Student: What surface does this nanobody cover on its target, a HigA family addiction module antitoxin from Pseudomonadota?

The target sequence is MTSLQVPVHPGEILKHEFLDELGLSAGRLARHIHVPRTRIERLVKEETSMTVDTATRLSKAFGTSVEFWINL

The starting binder is QVQLQESGGGLVQAGGSLRLSCAASGNISSIVYTGWYRQAPGKEREFVAGILGDLTLYADSVKGRFTISRDNAKNTVYLQMNSLKPEDTAVYYCAALLRLTLGLYWGQGTQVTVSS

Modelled complex:
């Protein structure tokens, strides 16, 4: 039986590859990119999807492309 | 494709101060974040301080004692460490996040030893 591939939620990447690595909290990031704290918290908890608006703001903050977030 | 060189480590008595430097060369225009991390013997590497754009970040254990700053003319990020404690003894590494990459690029580290 072929193993099931599970898609990576963009919140997992944001948490592990950016927030934790850079010593940055969800709240601090939210203030930095001018969004409500709950938007980032829910994304990190994988309770909401990545939106184009959030992807655009993250791309500016971290130097990624917008497509990096959208195509995860 | 960035090179990071730490300097400024050494031996200092508790209560003393040191200033670490992280000089960057190579593709420095792509750097979007520079941070300081430390690793004591037998422990995992931990975050100390960082600069993301104009945002400065500190671990709770160093707030009020350490200050991170950047000199863009010299492509250098500094960590001013005041009121040093023996618990601050570690190898200190600088690391950078570059545009369009995942993960951090690491320097080779500089030893800081704080004697009681």
């Amino acid at each position: 039986m072929t193993s099931l591939q599970v898609p990576v939620h963009p919140g997992e990447i944001l948490k592990h590859e950016f927030l934790d690595e850079l010593g940055l909290s969800a709240g601090r990031l939210a203030r930095h990119i001018h969004v409500p704290r709950t938007r980032i918290e829910r994304l990190v908890k994988e309770e909401t999807s990545m939106t184009v608006d959030t992807a655009t703001r993250l791309s500016k903050a971290f130097g990624t492309s917008v497509e990096f977030w959208i195509n995860l | 494709q960035v090179q990071l060189q730490e300097s400024g480590g050494g031996l200092v008595q508790a209560g003393g101060s040191l200033r670490l430097s992280c000089a960057a060369s190579g593709n420095i225009s792509s750097i979007v974040y520079t941070g300081w991390y430390r690793q004591a013997p037998g422990k995992e590497r931990e975050f100390v301080a960082g600069i993301l754009g104009d945002l400065t970040l500190y671990a709770d254990s160093v707030k009020g004692r350490f200050t991170i700053s950047r000199d863009n003319a010299k492509n250098t990020v500094y960590l001013q460490m005041n009121s040093l404690k023996p618990e601050d003894t570690a190898v200190y590494y600088c690391a950078a996040l570059l545009r369009l990459t995942l993960g951090l690029y690491w320097g080779q580290g500089t030893q800081v030893t704080v004697s009681s």

Tutor: It covers a patch of helices and loops, where the target's hydrophobic Phe18, Leu22, Leu24, Phe62 and Phe68 lie alongside charged Glu21 and Arg28. Numbering is sequential along each chain, with no antibody scheme. All structures and binding effects here are computational predictions, not experimental measurements.

Student: The first trial changes the binder's Tyr33 to Arg. This CDR1 tyrosine rests against target Leu22 and hydrogen-bonds to its backbone. Does the modelled complex tighten or loosen?

Tutor: It loosens greatly, and no reliable pose emerges. A flexible, charged chain is probably a poor substitute for a ring that both covers a leucine and places a hydrogen bond.

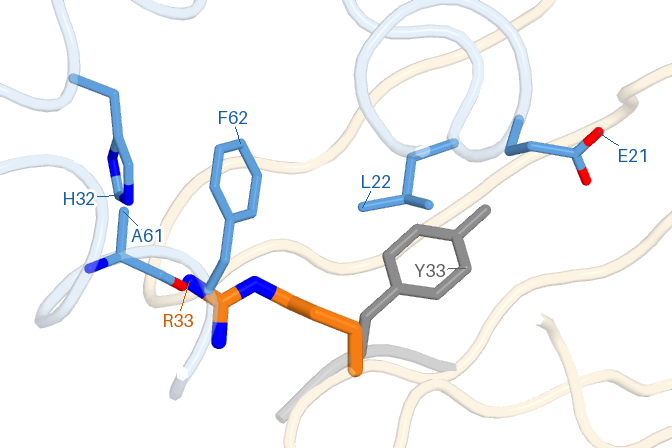
Tyr33 to Arg, overlaid on the earlier pose near target Glu21, Leu22 and Phe62, with the old side chain gray, the new one orange and target residues blue. Here and below, any dashes link polar atoms that lie close in one sampled model; a bond that most other predictions lack is treated as absent in the text.

Student: Take Tyr33 to Lys together with Leu55 to Asn, in CDR2, where the leucine lies against target His32. Would this variant bind less well than the starting design?

Tutor: Yes, far less well by prediction, with no trustworthy placement. Both mutations make a packing residue more polar, but this trial cannot divide the blame.

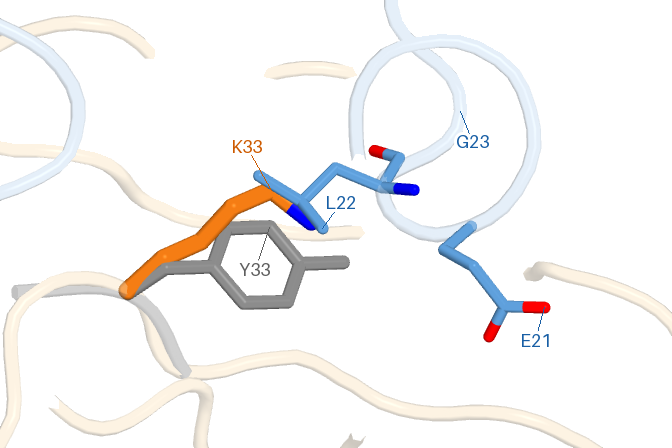
Tyr33 to Lys, overlaid on the earlier pose near target Glu21, Leu22 and Gly23.

Student: Does Tyr33 to Gly, which removes the side chain touching target Leu22, strengthen binding?

Tutor: No, predicted binding gets much weaker, and the pose is uncertain. Glycine adds neither bulk nor charge, which suggests that losing the tyrosine is costly in itself.

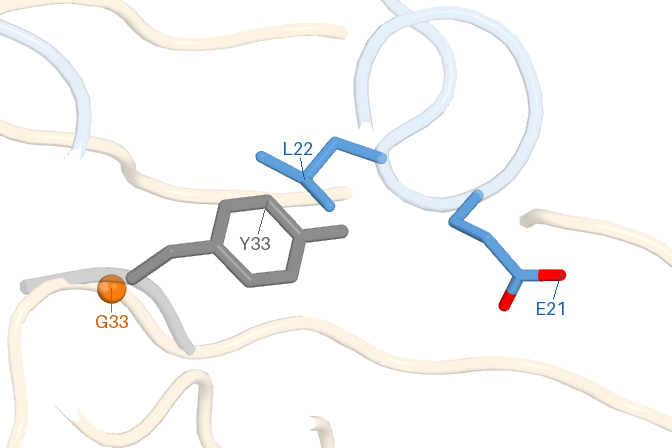
Tyr33 to Gly, overlaid on the earlier pose beside target Glu21 and Leu22.

Student: Leu57 in CDR2 contacts target Leu24, and Arg99 in CDR3 lies against target Gly63. Should I worry about Leu57 to Arg with Arg99 to Gly?

Tutor: Yes, binding is predicted to worsen sharply, leaving no convincing pose. Arg57 would bring charge to a hydrophobic contact, and Gly99 could slacken the loop. Either might be responsible.

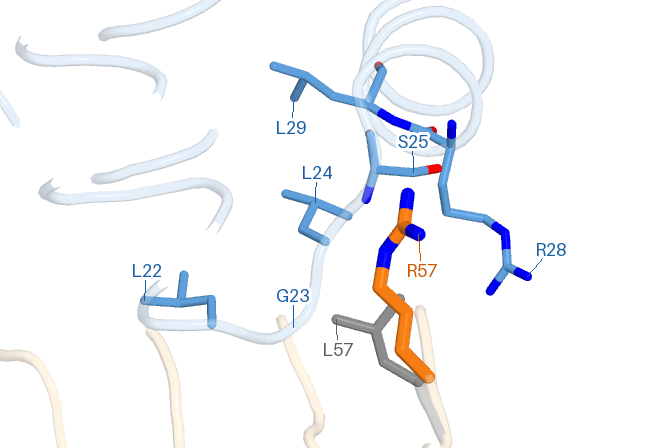
Leu57 to Arg, overlaid on the earlier pose near target Leu24 and Arg28.

Student: Next come Thr56 to Trp and Leu100 to Thr. Thr56 in CDR2 grazes target Arg28. Leu100 in CDR3 packs against target Thr64 and Ser65 and forms a backbone-to-backbone hydrogen bond with Gly63. Is the complex tighter or looser?

Tutor: Much looser in the model, with no dependable pose. Tryptophan may crowd its neighbours, or threonine may cover the target's loop poorly; their effects aren't separated.

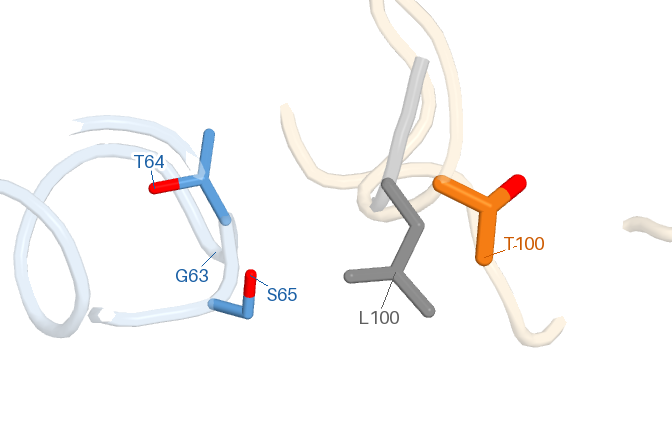
Leu100 to Thr, with target Gly63, Thr64 and Ser65.

Student: Would Leu100 to Ile alone, against that same target loop, bind less well?

Tutor: Yes, far less well, the prediction says, and the binder has no settled position. Size and hydrophobicity are preserved, so shape is the likely issue. Isoleucine branches right beside the backbone and may disturb the hydrogen bond to target Gly63.

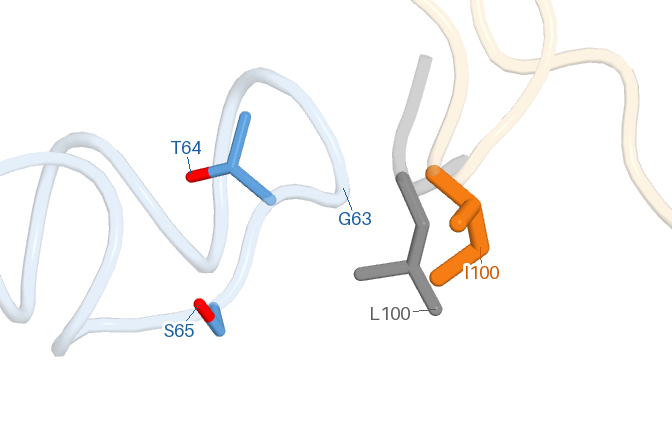
Leu100 to Ile, with target Gly63, Thr64 and Ser65.

Student: Does Leu57 to Ile, at the contact with target Leu24, strengthen binding?

Tutor: Yes, it strengthens predicted binding, and this variant becomes the current lead. Ile57 still meets Leu24, so no new partner explains the gain. It may fit more snugly or steady its own strand, since isoleucine suits an extended backbone.

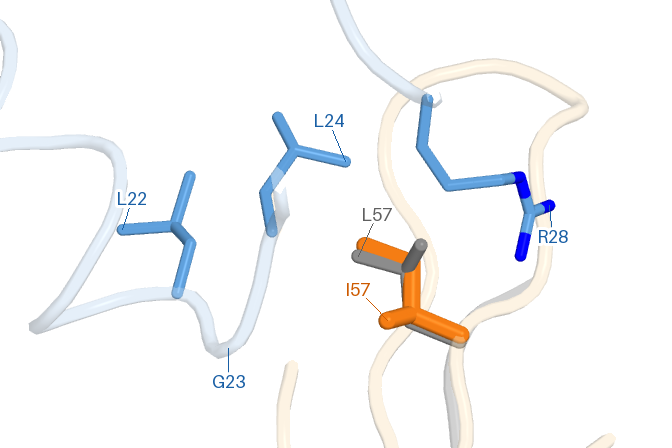
Leu57 to Ile, with target Leu24 and nearby Leu22, Gly23 and Arg28.

Student: Leu55 sits against target His32. I'm worried Leu55 to Met might wreck binding. Should I be?

Tutor: No, it seems to leave predicted binding about where it is, and the current lead stays. Met55 keeps His32 and also reaches target Leu24 and Arg28. The cost of ordering a more flexible chain may offset that extra packing.

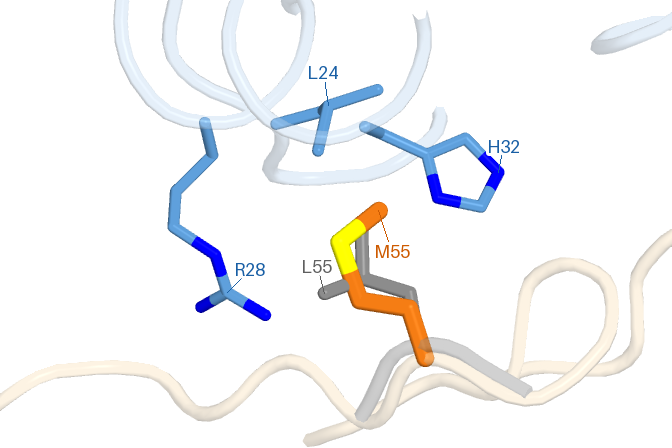
Leu55 to Met, with target Leu24, Arg28 and His32.

Student: In the current lead, Arg99 only brushes target Gly63. Does Arg99 to Leu tighten or loosen the modelled complex?

Tutor: It loosens it drastically, and no credible pose remains. So faint a contact doesn't explain that. Arginine may help shape CDR3, or offer a charge that suits this partly acidic surface.

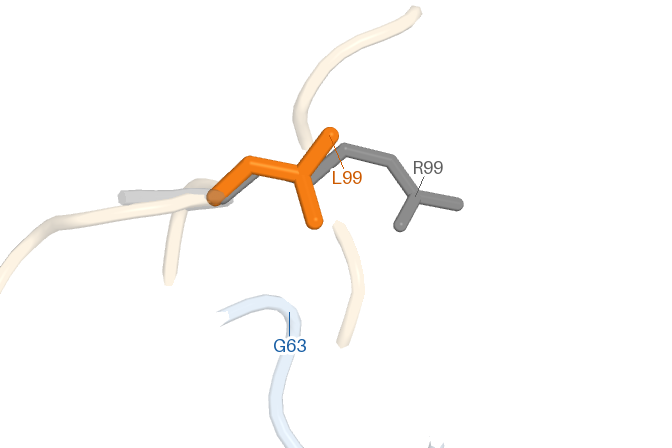
Arg99 to Leu, overlaid on the earlier pose beside target Gly63.

Student: Leu102 in CDR3 packs against target Phe18 and Phe68. Would Leu102 to Val bind less well than the current lead?

Tutor: No, it is expected to bind better, so Val102 joins Ile57 in the current lead. It keeps both phenylalanines and also touches target Glu17. A shorter hydrophobic side chain may let the loop settle closer.

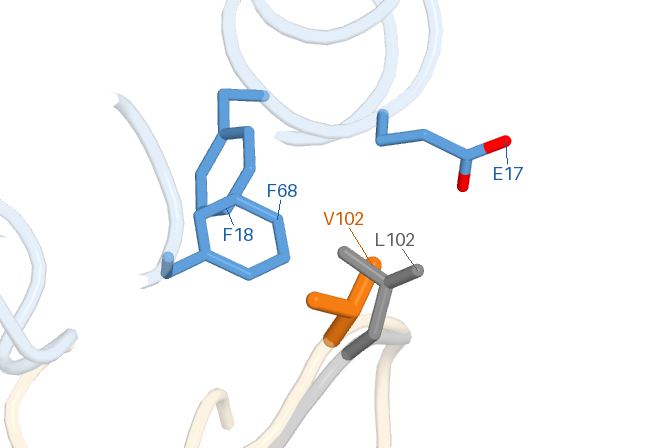
Leu102 to Val, with target Glu17, Phe18 and Phe68.

Student: Does Tyr33 to Val, at the packing contact and hydrogen bond with target Leu22, strengthen binding?

Tutor: No, computed binding gets far weaker, with no clear pose. Hydrophobicity alone apparently isn't enough, as valine lacks the ring's reach and its hydroxyl.

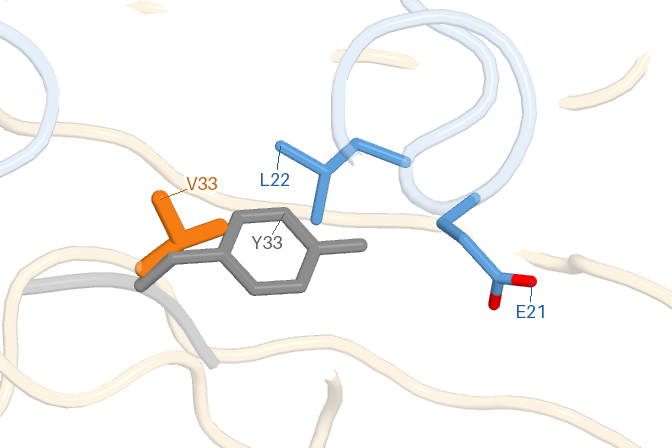
Tyr33 to Val, with target Glu21 and Leu22.

Student: Leu104 in CDR3 just skims target Glu21 and Leu22. Is Leu104 to Met a cause for worry?

Tutor: Yes, binding is predicted to worsen greatly. Met104 still grazes Glu21 and loses Leu22, too small a change to account for the result. Perhaps leucine supports the conformation of CDR3.

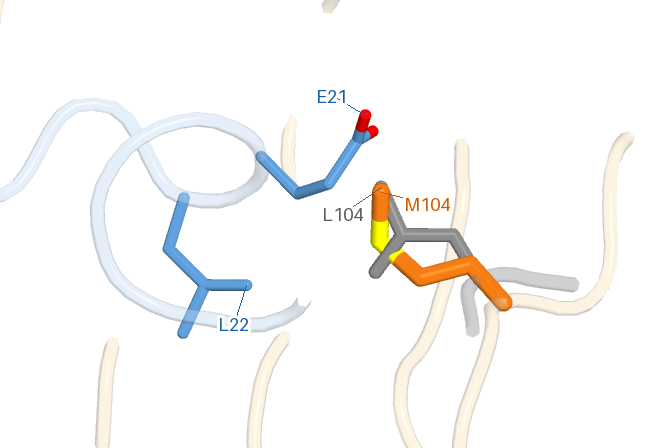
Leu104 to Met, with target Glu21 and Leu22.

Student: The backbone of Thr56 now hydrogen-bonds to target Arg28, and Leu97 in CDR3 leans on target Phe18. Do Thr56 to Ile and Leu97 to Pro together tighten or loosen the complex?

Tutor: They loosen it severely in the model, which finds no reliable pose. Proline could distort the base of CDR3 and give up hydrophobic packing, but Ile56 may contribute too.

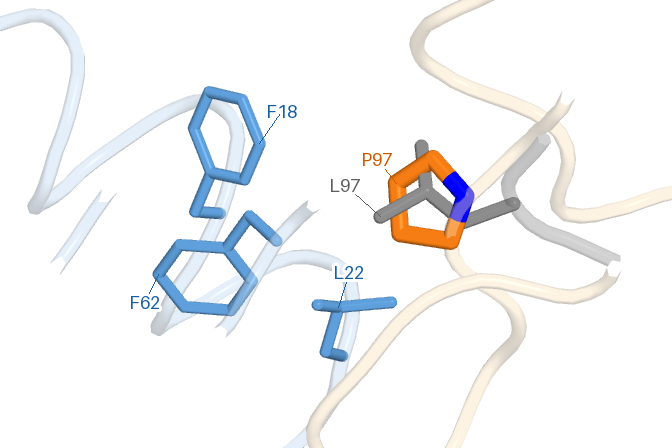
Leu97 to Pro, with target Phe18, Leu22 and Phe62.

Student: Val32 in CDR1 has only glancing contact with target Phe62 and Gly63. Would Val32 to Ile bind less well?

Tutor: Yes, it is predicted to bind less well. Ile32 packs more fully against Phe62 but no longer touches Gly63. The added bulk may nudge neighbouring residues out of place.

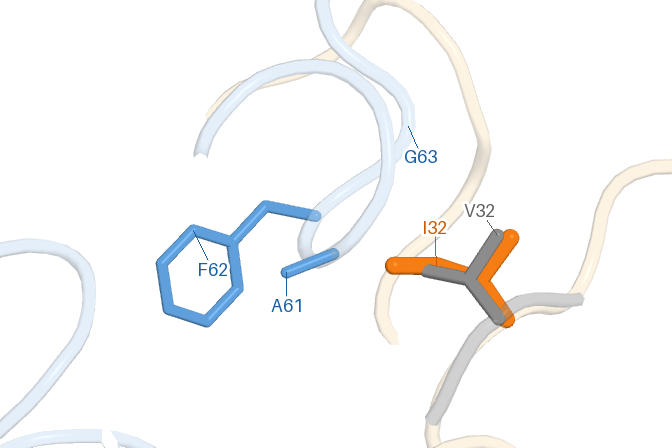
Val32 to Ile, with target Ala61, Phe62 and Gly63.

Student: Does Leu55 to Ile, against target His32, strengthen binding?

Tutor: No, modelled binding gets much weaker. Ile55 still touches His32, so the contacts give no explanation. Since leucine and methionine both serve here, branching next to the backbone may strain this part of CDR2.

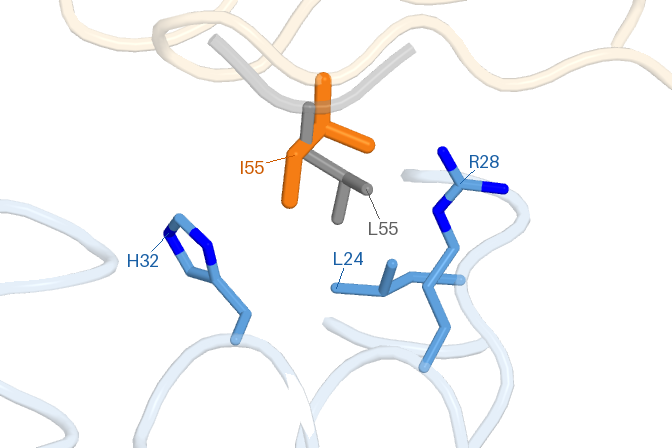
Leu55 to Ile, with target Leu24, Arg28 and His32.

Student: Now Tyr33 to Lys comes on its own, replacing the ring that holds target Leu22 in the current lead. Should I be worried?

Tutor: Yes, predicted binding falls a long way. The binder adopts a different pose, where Lys33 forms salt bridges with target Glu17 and Glu21, hydrogen-bonds to the Glu17 backbone and packs against Glu17 and Phe18. These attractive pairings apparently cannot replace the fit that tyrosine supports.

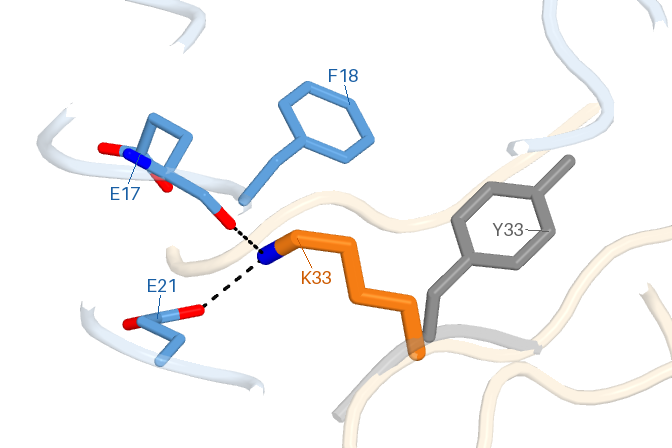
Tyr33 to Lys, with the old binder overlaid on the new pose near target Glu17, Phe18 and Glu21.

Student: Neither Ser30 in CDR1 nor Gly53 in CDR2 has a lasting contact with the target. Do Ser30 to Ala and Gly53 to Asp together tighten or loosen things?

Tutor: They tighten the modelled complex, and both enter the current lead. Neither new residue touches the target steadily, so contacts don't explain it. The loops may be better held in their binding shape, but neither mutation can be credited alone.

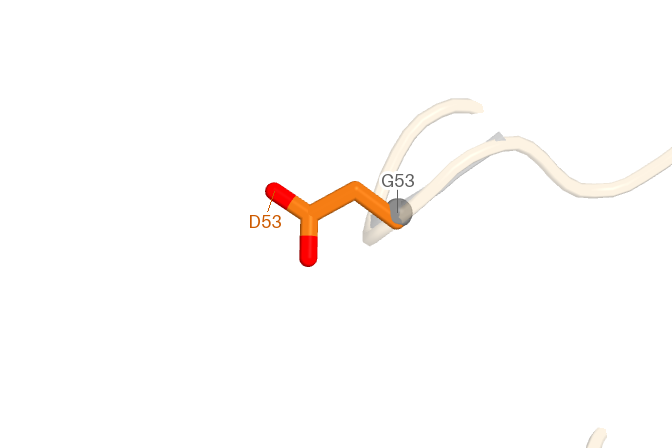
Gly53 to Asp, with no target residue close enough to be drawn.

Student: Consider Arg99 to Asn with Leu100 to Tyr. Arg99 grazes target Gly63, while Leu100 keeps its backbone bond to Gly63 and lies against Thr64 and Ser65. Would this bind less well than the current lead?

Tutor: Yes, far less well by prediction. Asn99 packs against Gly63, but Tyr100 has no steady target contact, and the backbone bond is gone. The ring may not fit where leucine does, though losing arginine could also matter.

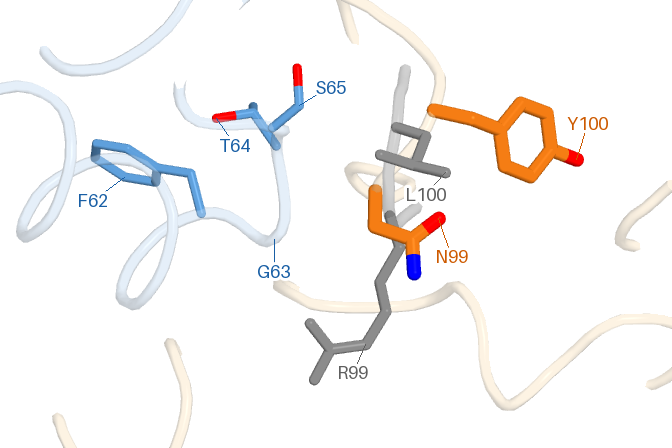
Leu100 to Tyr and Arg99 to Asn, with target Phe62, Gly63, Thr64 and Ser65.

Student: Which design comes out best overall?

Tutor: The one carrying Ser30 to Ala, Gly53 to Asp, Leu57 to Ile and Leu102 to Val. It is predicted to bind far better than the start, with a confidently modelled interface.

Its sequence is QVQLQESGGGLVQAGGSLRLSCAASGNISAIVYTGWYRQAPGKEREFVAGILDDLTIYADSVKGRFTISRDNAKNTVYLQMNSLKPEDTAVYYCAALLRLTVGLYWGQGTQVTVSS

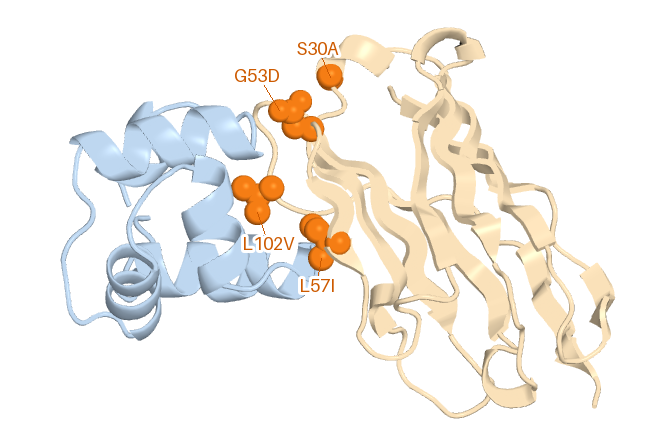
The whole final complex, with the target pale blue, the binder pale orange and side chains that differ from the start as orange spheres.

Student: So what does this target want from a binder?

Tutor: The predictions favor closely fitted hydrophobic side chains, supported by hydrogen bonds to the target's backbone. They favor the binder's Tyr33 on target Leu22 and Leu100 along the target loop from Gly63 to Ser65, with Ile57 against Leu24 and a compact Val102 against Phe18 and Phe68. Binder position 55 suits leucine or methionine beside target His32.

The final model also has the binder's Leu52 on target Phe62, Leu97 on Phe18 and Phe62, and the Thr56 backbone bonded to Arg28. From the framework, Tyr37 bonds to the target's Glu21 backbone and Phe47 covers Leu22 and Gly23. None of these is varied alone, so their individual worth is unknown.

In the binder, the predictions argue against trading Tyr33 for a small or positively charged residue, placing isoleucine at 32, 55 or 100, or treating Arg99 and Leu104 as expendable because they touch so little. They favor matching shape position by position, since the same leucine-to-isoleucine mutation helps at 57 and hurts at 55 and 100.